# Designing a minibinder for a Bradyrhizobium adenylate cyclase

The target, a family 3 adenylate cyclase from Bradyrhizobium, presents strands and helices that mix greasy side chains with polar groups. A binder must cover the greasy patches while replacing the hydrogen bonds that the polar groups make with water. All structures here, and all verdicts on whether binding rises, falls or holds, come from computation rather than measurement.

Target sequence: MVGNIGSRRRFNYTVMSDTVNVASRLEGANKYYGTAIMASETTVAQTGDSFAWRELDAIKVIGRGEAIKVFEPLAERGAENAGQAKVATAYAEGLACWRARDFAKAADAFGRTAEIDTASALFGKRAGALAANPPPTDWSPVNILEGK

Starting binder, 82 residues: DDDDDDDDDGMNVLRIESKDDDPKFVISIAKNIGKALLKSLEENDDDDDIVEAFEEALEILEELEEDEDVDDEFFTIIVVYV

Predicted complex (target, then binder):
């Protein structure tokens, strides 16, 4: 019997609505941001005030007219540690600067937490690159995860 | 018309995946998120199919939480609904 060294189990993807294409379009999103749990804005609203959520990004889903905002839970409300609180603050600042095309300030904000947060490191590199080589005026801050 | 998609305002997505560095934390917080969502669904819209899907997801999460080898497991749980 082969043991579970390197053994991996997959749970089947579970879908309960006609929006199955959205689920498949978010494949790899957690790996891209270095997160384990990702939720839409509507899902966040349904959990009330029970969790400390951070907005992670806005992601374009093929077949929809608008991007969706995705969030990561940092902790249950009131259980945040100092690192999580720092990430929440720096990331929100960085994301706001990113959306305002202030890439130098975005890179600085994300850089404050890049060593403890993979998503901060990712966005910090992206913002730094755009600070060095600014995009055209029709550039969008929305992430498109297709094409891989 | 696809531009007037009804699920833009009400689409729920919860995607839970194994991560290399702390699967027990992920399982614990995901389980509590699922419980909060199930409670909300029962309060607002008691669609039996959606409720059952969350009950199944919670069973999977409890099974993973008790798994002594969970640090070596790779799992993906996805729930999407309107």
């Amino acid at each position: 019997m082969v043991g579970n060294i390197g053994s991996r189990r997959r749970f089947n993807y579970t879908v309960m609505s006609d929006t199955v294409n959205v689920a498949s379009r978010l494949e790899g999103a957690n790996k891209y941001y270095g997160t384990a749990i990702m939720a839409s804005e509507t899902t966040v609203a349904q959990t009330g005030d029970s969790f400390a959520w951070r907005e992670l990004d806005a992601i374009k889903v093929i077949g929809r007219g608008e991007a969706i905002k995705v969030f990561e839970p940092l902790a249950e409300r009131g259980a945040e540690n100092a690192g999580q609180a720092k990430v929440a603050t720096a990331y929100a600042e960085g994301l706001a600067c990113w959306r305002a095309r202030d890439f130098a300030k975005a890179a600085d904000a994300f850089g404050r937490t890049a060593e403890i947060d993979t998503a901060s490191a990712l966005f910090g590199k992206r913002a730094g690159a755009l600070a060095a080589n600014p995009p055209p005026t029709d550039w969008s801050p929305v992430n498109i995860l297709e094409g891989k | 018309d696809d531009d007037d998609d009804d699920d833009d305002d009400g689409m729920n997505v919860l995607r839970i995946e194994s991560k290399d560095d702390d699967p027990k934390f992920v399982i614990s917080i995901a389980k509590n998120i699922g419980k909060a969502l199930l409670k909300s669904l029962e309060e607002n819209d008691d669609d039996d199919d959606i409720v059952e899907a969350f009950e199944e997801a919670l069973e999977i999460l409890e099974e993973l939480e008790e798994d002594e080898d969970v640090d070596d497991e790779f799992f993906t749980i996805i729930v999407v609904y309107v």

Each mutant carries one swap in the binder and is compared with the current lead, the best design so far.

## 1. M11I

The predicted effect of M11I is positive. Met11, in a binder loop, packs against target Val22 and Arg64. Ile11 also reaches target Val20 and Ile68, keeping a backbone hydrogen bond to target Ser40 but losing one to Thr42. Elsewhere, binder Asp67 and Glu73 gain salt bridges to target Arg9. Both the branched side chain's hydrophobic fit and the charge pairing may contribute. This mutant becomes the current lead.

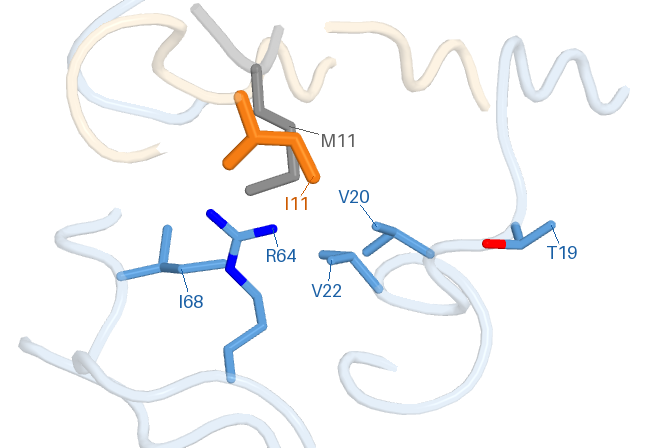
M11I with target Val20, Val22, Arg64 and Ile68, showing the old side chain in gray, the new in orange and the target in blue. Each close-up shows one of several predicted models, with close polar atoms joined by dashes; the discussion ignores those that don't recur across predictions.

## 2. E17R

With E17R, predicted affinity falls sharply. Glu17, in the binder's first strand, hydrogen-bonds to target Asn30 and pairs backbones with target Ala36. The mutant cannot be placed reliably on the target, so its contacts are unknown. The charge reversal may be responsible.

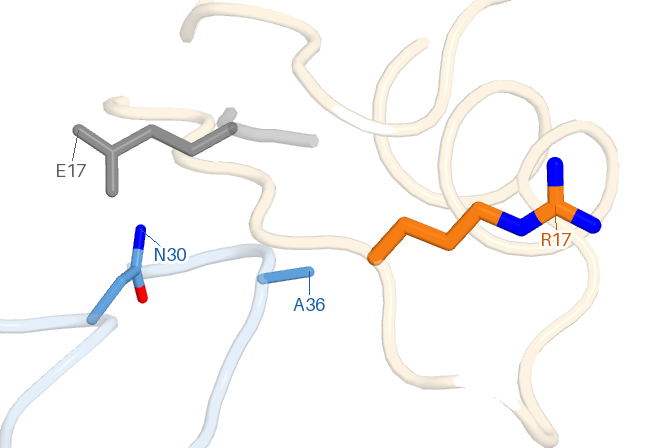
E17R, laid onto the earlier design's pose, with target Asn30 and Ala36.

## 3. E73V

E73V has a strongly negative predicted effect. Glu73, in a binder loop, forms a salt bridge with target Arg9, whereas uncharged valine only grazes target Arg9 and Phe11. The missing charge pair is a likely cause, though the binder also loses hydrogen bonds to target Ala23, Asn30 and Gly34.

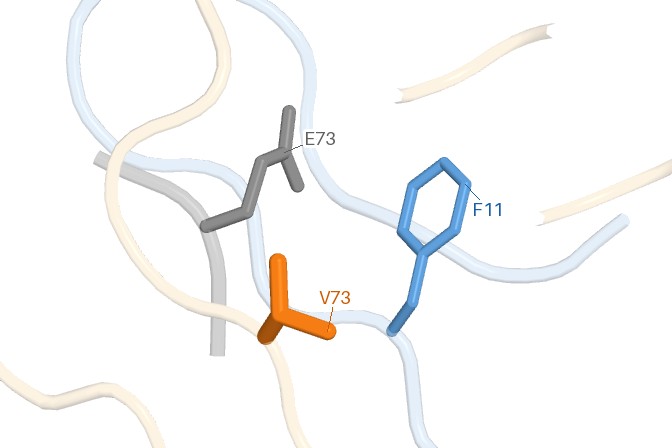
E73V near target Phe11, with the old binder laid onto the new pose.

## 4. Y81R

Predicted affinity drops steeply with Y81R. Tyr81, in the binder's second strand, hydrogen-bonds to target Gln46, which arginine hardly reaches. Binder contacts with target Tyr13 and Arg9 are lost too. The rigid ring may position a hydrogen-bonding group better than a flexible chain can.

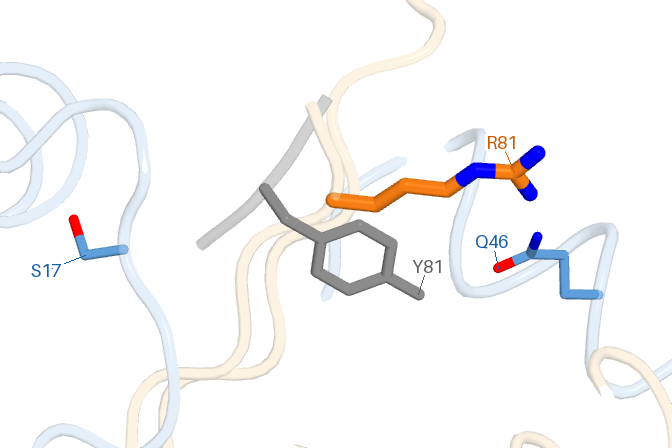
Y81R with target Ser17 and Gln46.

## 5. V79I

V79I raises predicted affinity. Valine and isoleucine both make only glancing contact with target Val15 from this second-strand position, so the contacts do not explain the gain. The extra carbon might improve packing within the binder. The current lead now carries M11I and V79I.

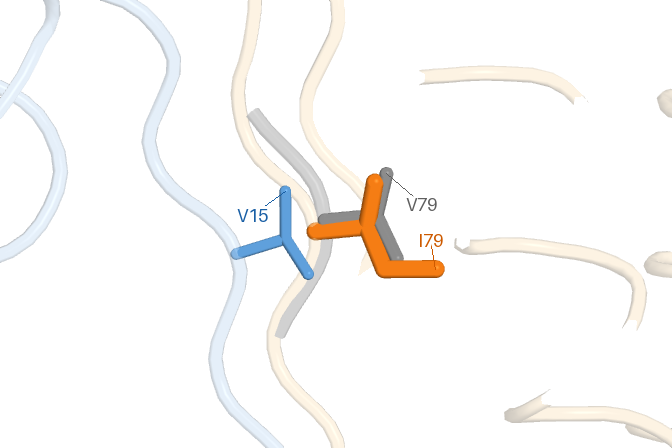
V79I beside target Val15.

## 6. F75T

For F75T, the predicted effect is strongly negative. Phe75, in the second strand, only brushes target Phe11 in the current lead, and threonine touches target Arg9 and Phe11 just as lightly. The contacts leave the loss unexplained, but the aromatic ring may support the binder's fold.

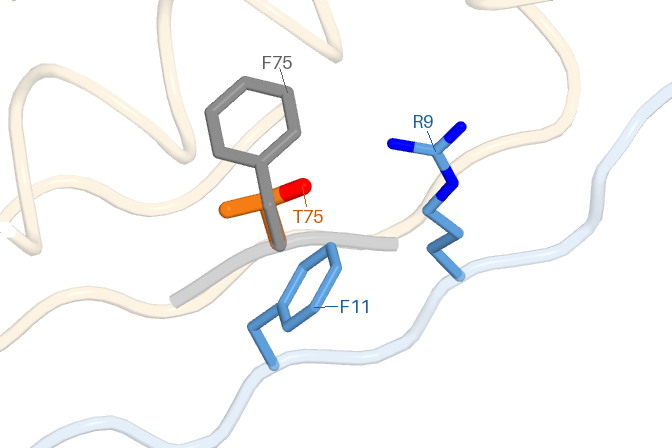
F75T with target Arg9 and Phe11.

## 7. Y81V

Y81V lowers predicted affinity greatly. Valine cannot hydrogen-bond through its side chain and merely skims target Ser17. Binder Asn12 picks up a bond to target Gln46, apparently without compensating. Arginine and valine both give up the Tyr81 bond to Gln46, which suggests that it matters.

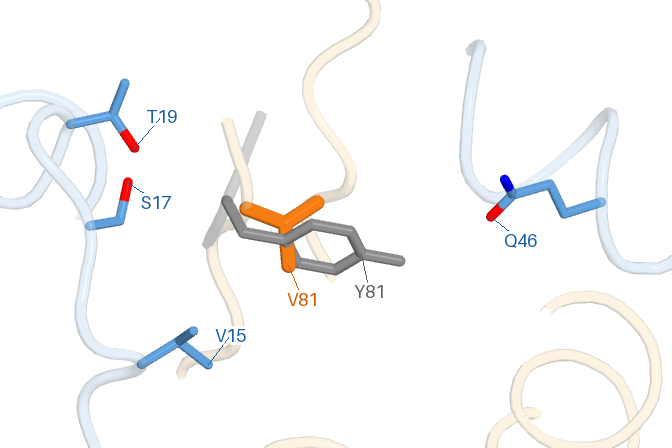
Y81V with target Val15, Ser17, Thr19 and Gln46.

## 8. I77M

Predicted affinity falls with I77M. Both side chains rest against target Tyr13 from the second strand, so no lost contact accounts for the result. Isoleucine, branched close to the backbone, may steady a strand better than flexible methionine.

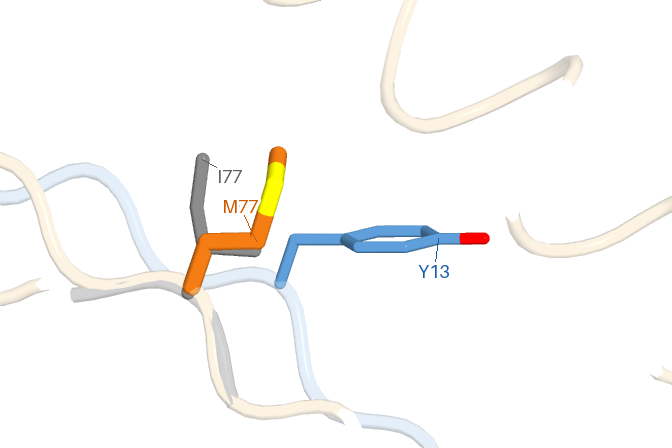
I77M beside target Tyr13.

## 9. N12Y

The predicted effect of N12Y is large and negative. Asn12, in the first strand, lies against target Thr42 and hydrogen-bonds to target Thr43. Tyrosine loses that bond and leans on target Thr42 and Gln46, while binder Tyr81 loses its own bond to Gln46. The bulky ring probably disturbs this polar network.

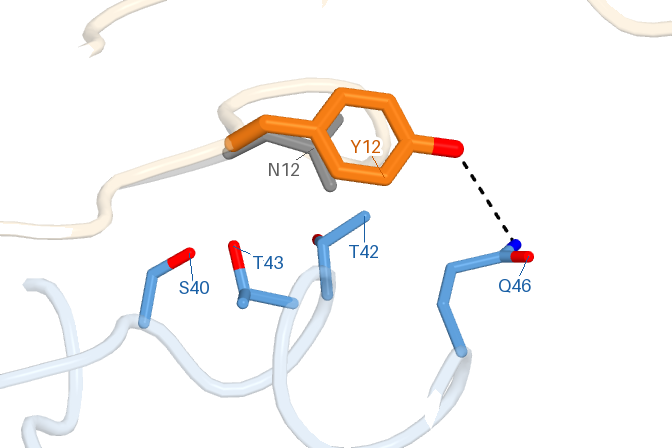
N12Y with target Ser40, Thr42, Thr43 and Gln46.

## 10. E17R

Made on the current lead, E17R again sends predicted affinity far down. Arg17 keeps the backbone pairing with target Ala36 and packs against target Asn30, while nearby binder contacts with target Ala23, Thr35 and Ser40 disappear. Glu17 has no hydrogen bond to Asn30 in this lead, so losing that bond cannot explain both results. Arginine's charge or bulk is a likelier common cause.

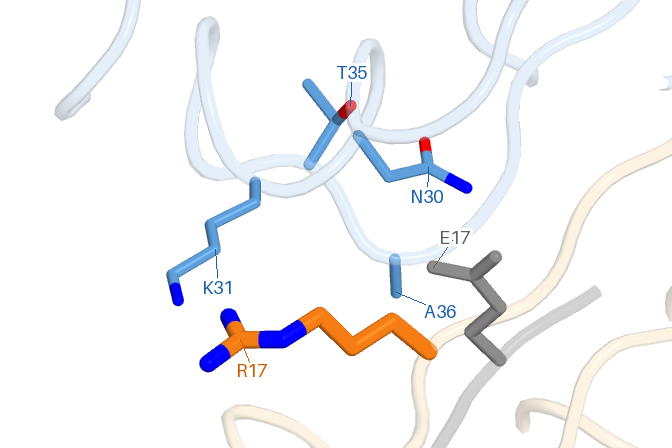
E17R with target Asn30, Lys31, Thr35 and Ala36.

## 11. I79T

I79T brings a large fall in predicted affinity, even though threonine packs against target Val15 more than isoleucine does. The order of isoleucine, then valine, then threonine suggests that hydrophobic bulk counts here, perhaps within the binder's core.

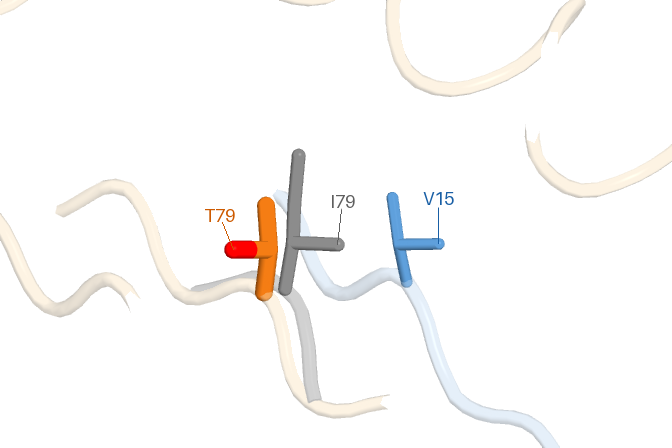
I79T beside target Val15.

## 12. I78W

With I78W, the predicted effect is negative. Both residues pair backbones with target Tyr13 and Val15 from the second strand. Tryptophan trades isoleucine's contact with target Thr14 for Met16, Ala23, Leu26 and Glu27, and binder Arg15 loses its hydrogen bond to target Ala23. The large ring may crowd the site despite touching more of it.

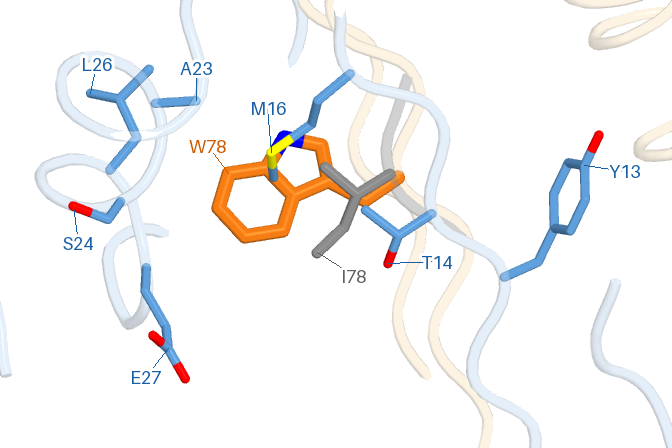
I78W with target Thr14, Met16, Ala23, Leu26 and Glu27.

## 13. V80I

V80I leaves predicted affinity about level. Isoleucine preserves this second-strand position's backbone pairing with target Val15 and Ser17 and its packing against target Thr19 and Ala23. It adds a backbone hydrogen bond to Thr19, while binder Asn12 loses its bond to target Thr43, so gains and losses may cancel. The current lead keeps Val80.

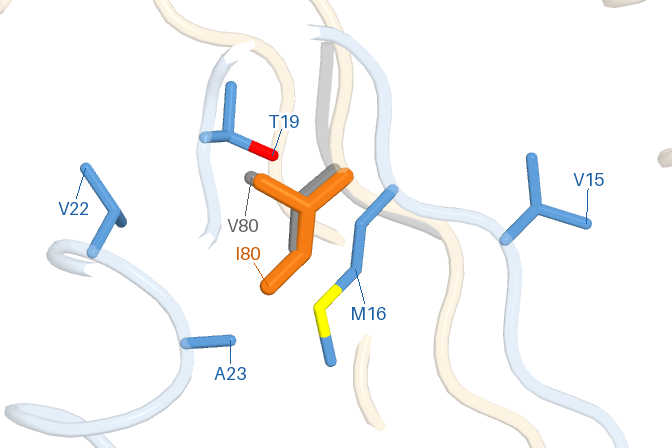
V80I with target Val15, Thr19 and Ala23.

## 14. D72H

The predicted effect of D72H is essentially neutral. Aspartate and histidine alike only graze target Arg8 from this binder loop, so the negative charge probably contributes little. Asp72 stays.

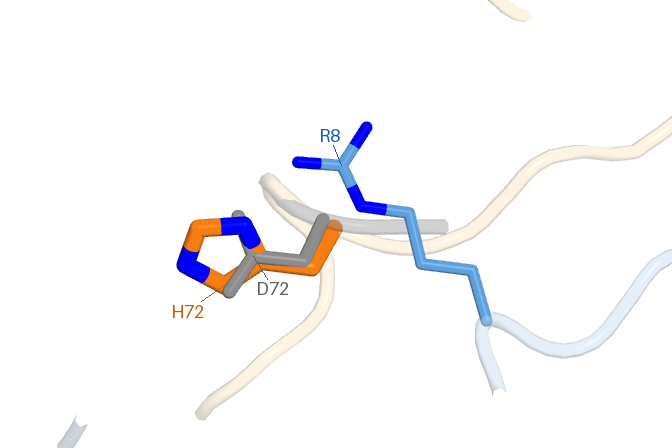
D72H beside target Arg8.

## 15. I29E

Predicted affinity holds roughly steady with I29E. Ile29, in the binder's first helix, packs against target Phe51, Pro73 and Ala75, whereas glutamate makes only faint contact with target Ile37, Pro73 and Leu74. New contacts from binder Ile33 to target Ile37 and from binder Ala36 to target Phe51 may make up the difference. The swap is not kept.

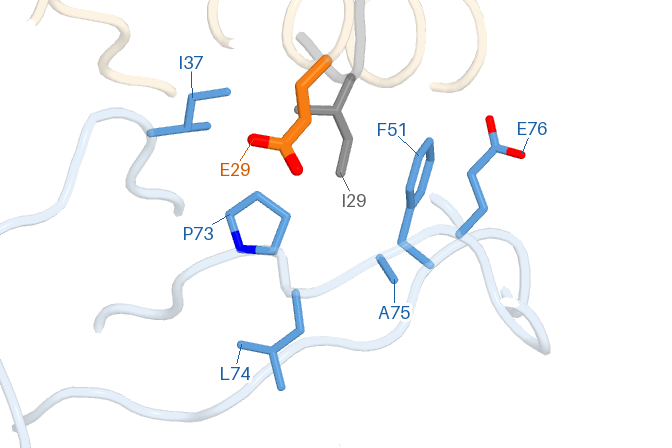
I29E with target Ile37, Phe51, Pro73, Leu74 and Ala75.

## 16. L14W

L14W reduces predicted affinity. Leu14, in the first strand, lightly touches target Ile37, Met38 and Ala39. Tryptophan packs more fully against Ile37 and Ala39, but the binder's first helix loses contacts with target Pro73 and Thr47. The ring may nudge that helix out of place.

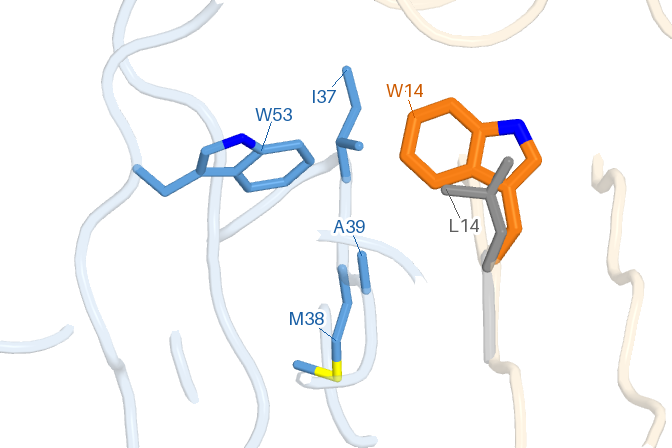
L14W with target Ile37, Met38, Ala39 and Trp53.

## What this target wants

The best design carries M11I and V79I. It is predicted to bind far better than the start, with a confidently modelled interface.

Final binder: DDDDDDDDDGINVLRIESKDDDPKFVISIAKNIGKALLKSLEENDDDDDIVEAFEEALEILEELEEDEDVDDEFFTIIIVYV

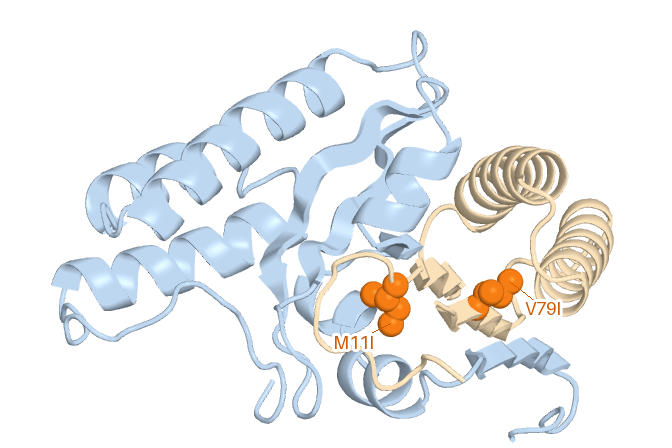
The final complex, with the target pale blue, the binder pale orange and side chains that differ from the start as orange spheres.

Backbone pairing frames the modelled interface. Binder Val13, Arg15 and Glu17 pair with target Ser40, Met38 and Ala36, while binder Phe74, Thr76, Ile78 and Val80 run along the target strand from Arg9 to Ser17. Binder Ile33 and Leu37 cover the surface around target Phe51 and Thr47, and binder Ile60 and Leu64 meet target Phe11, though none of these helical residues was varied.

The predictions favor branched hydrophobic side chains at binder positions 11, 77, 78 and 79, with leucine at 14 and phenylalanine at 75. Among polar binder residues, they favor Asn12 facing target Thr43, Tyr81 reaching target Gln46, Glu73 pairing with target Arg9, and glutamate over arginine at 17. Binder positions 29, 72 and 80 tolerate the swaps tried.

The predictions disfavor bulky rings at binder positions 12, 14 and 78, and threonine at 75 or 79. Against this target, touching more residues is no guarantee of higher predicted affinity.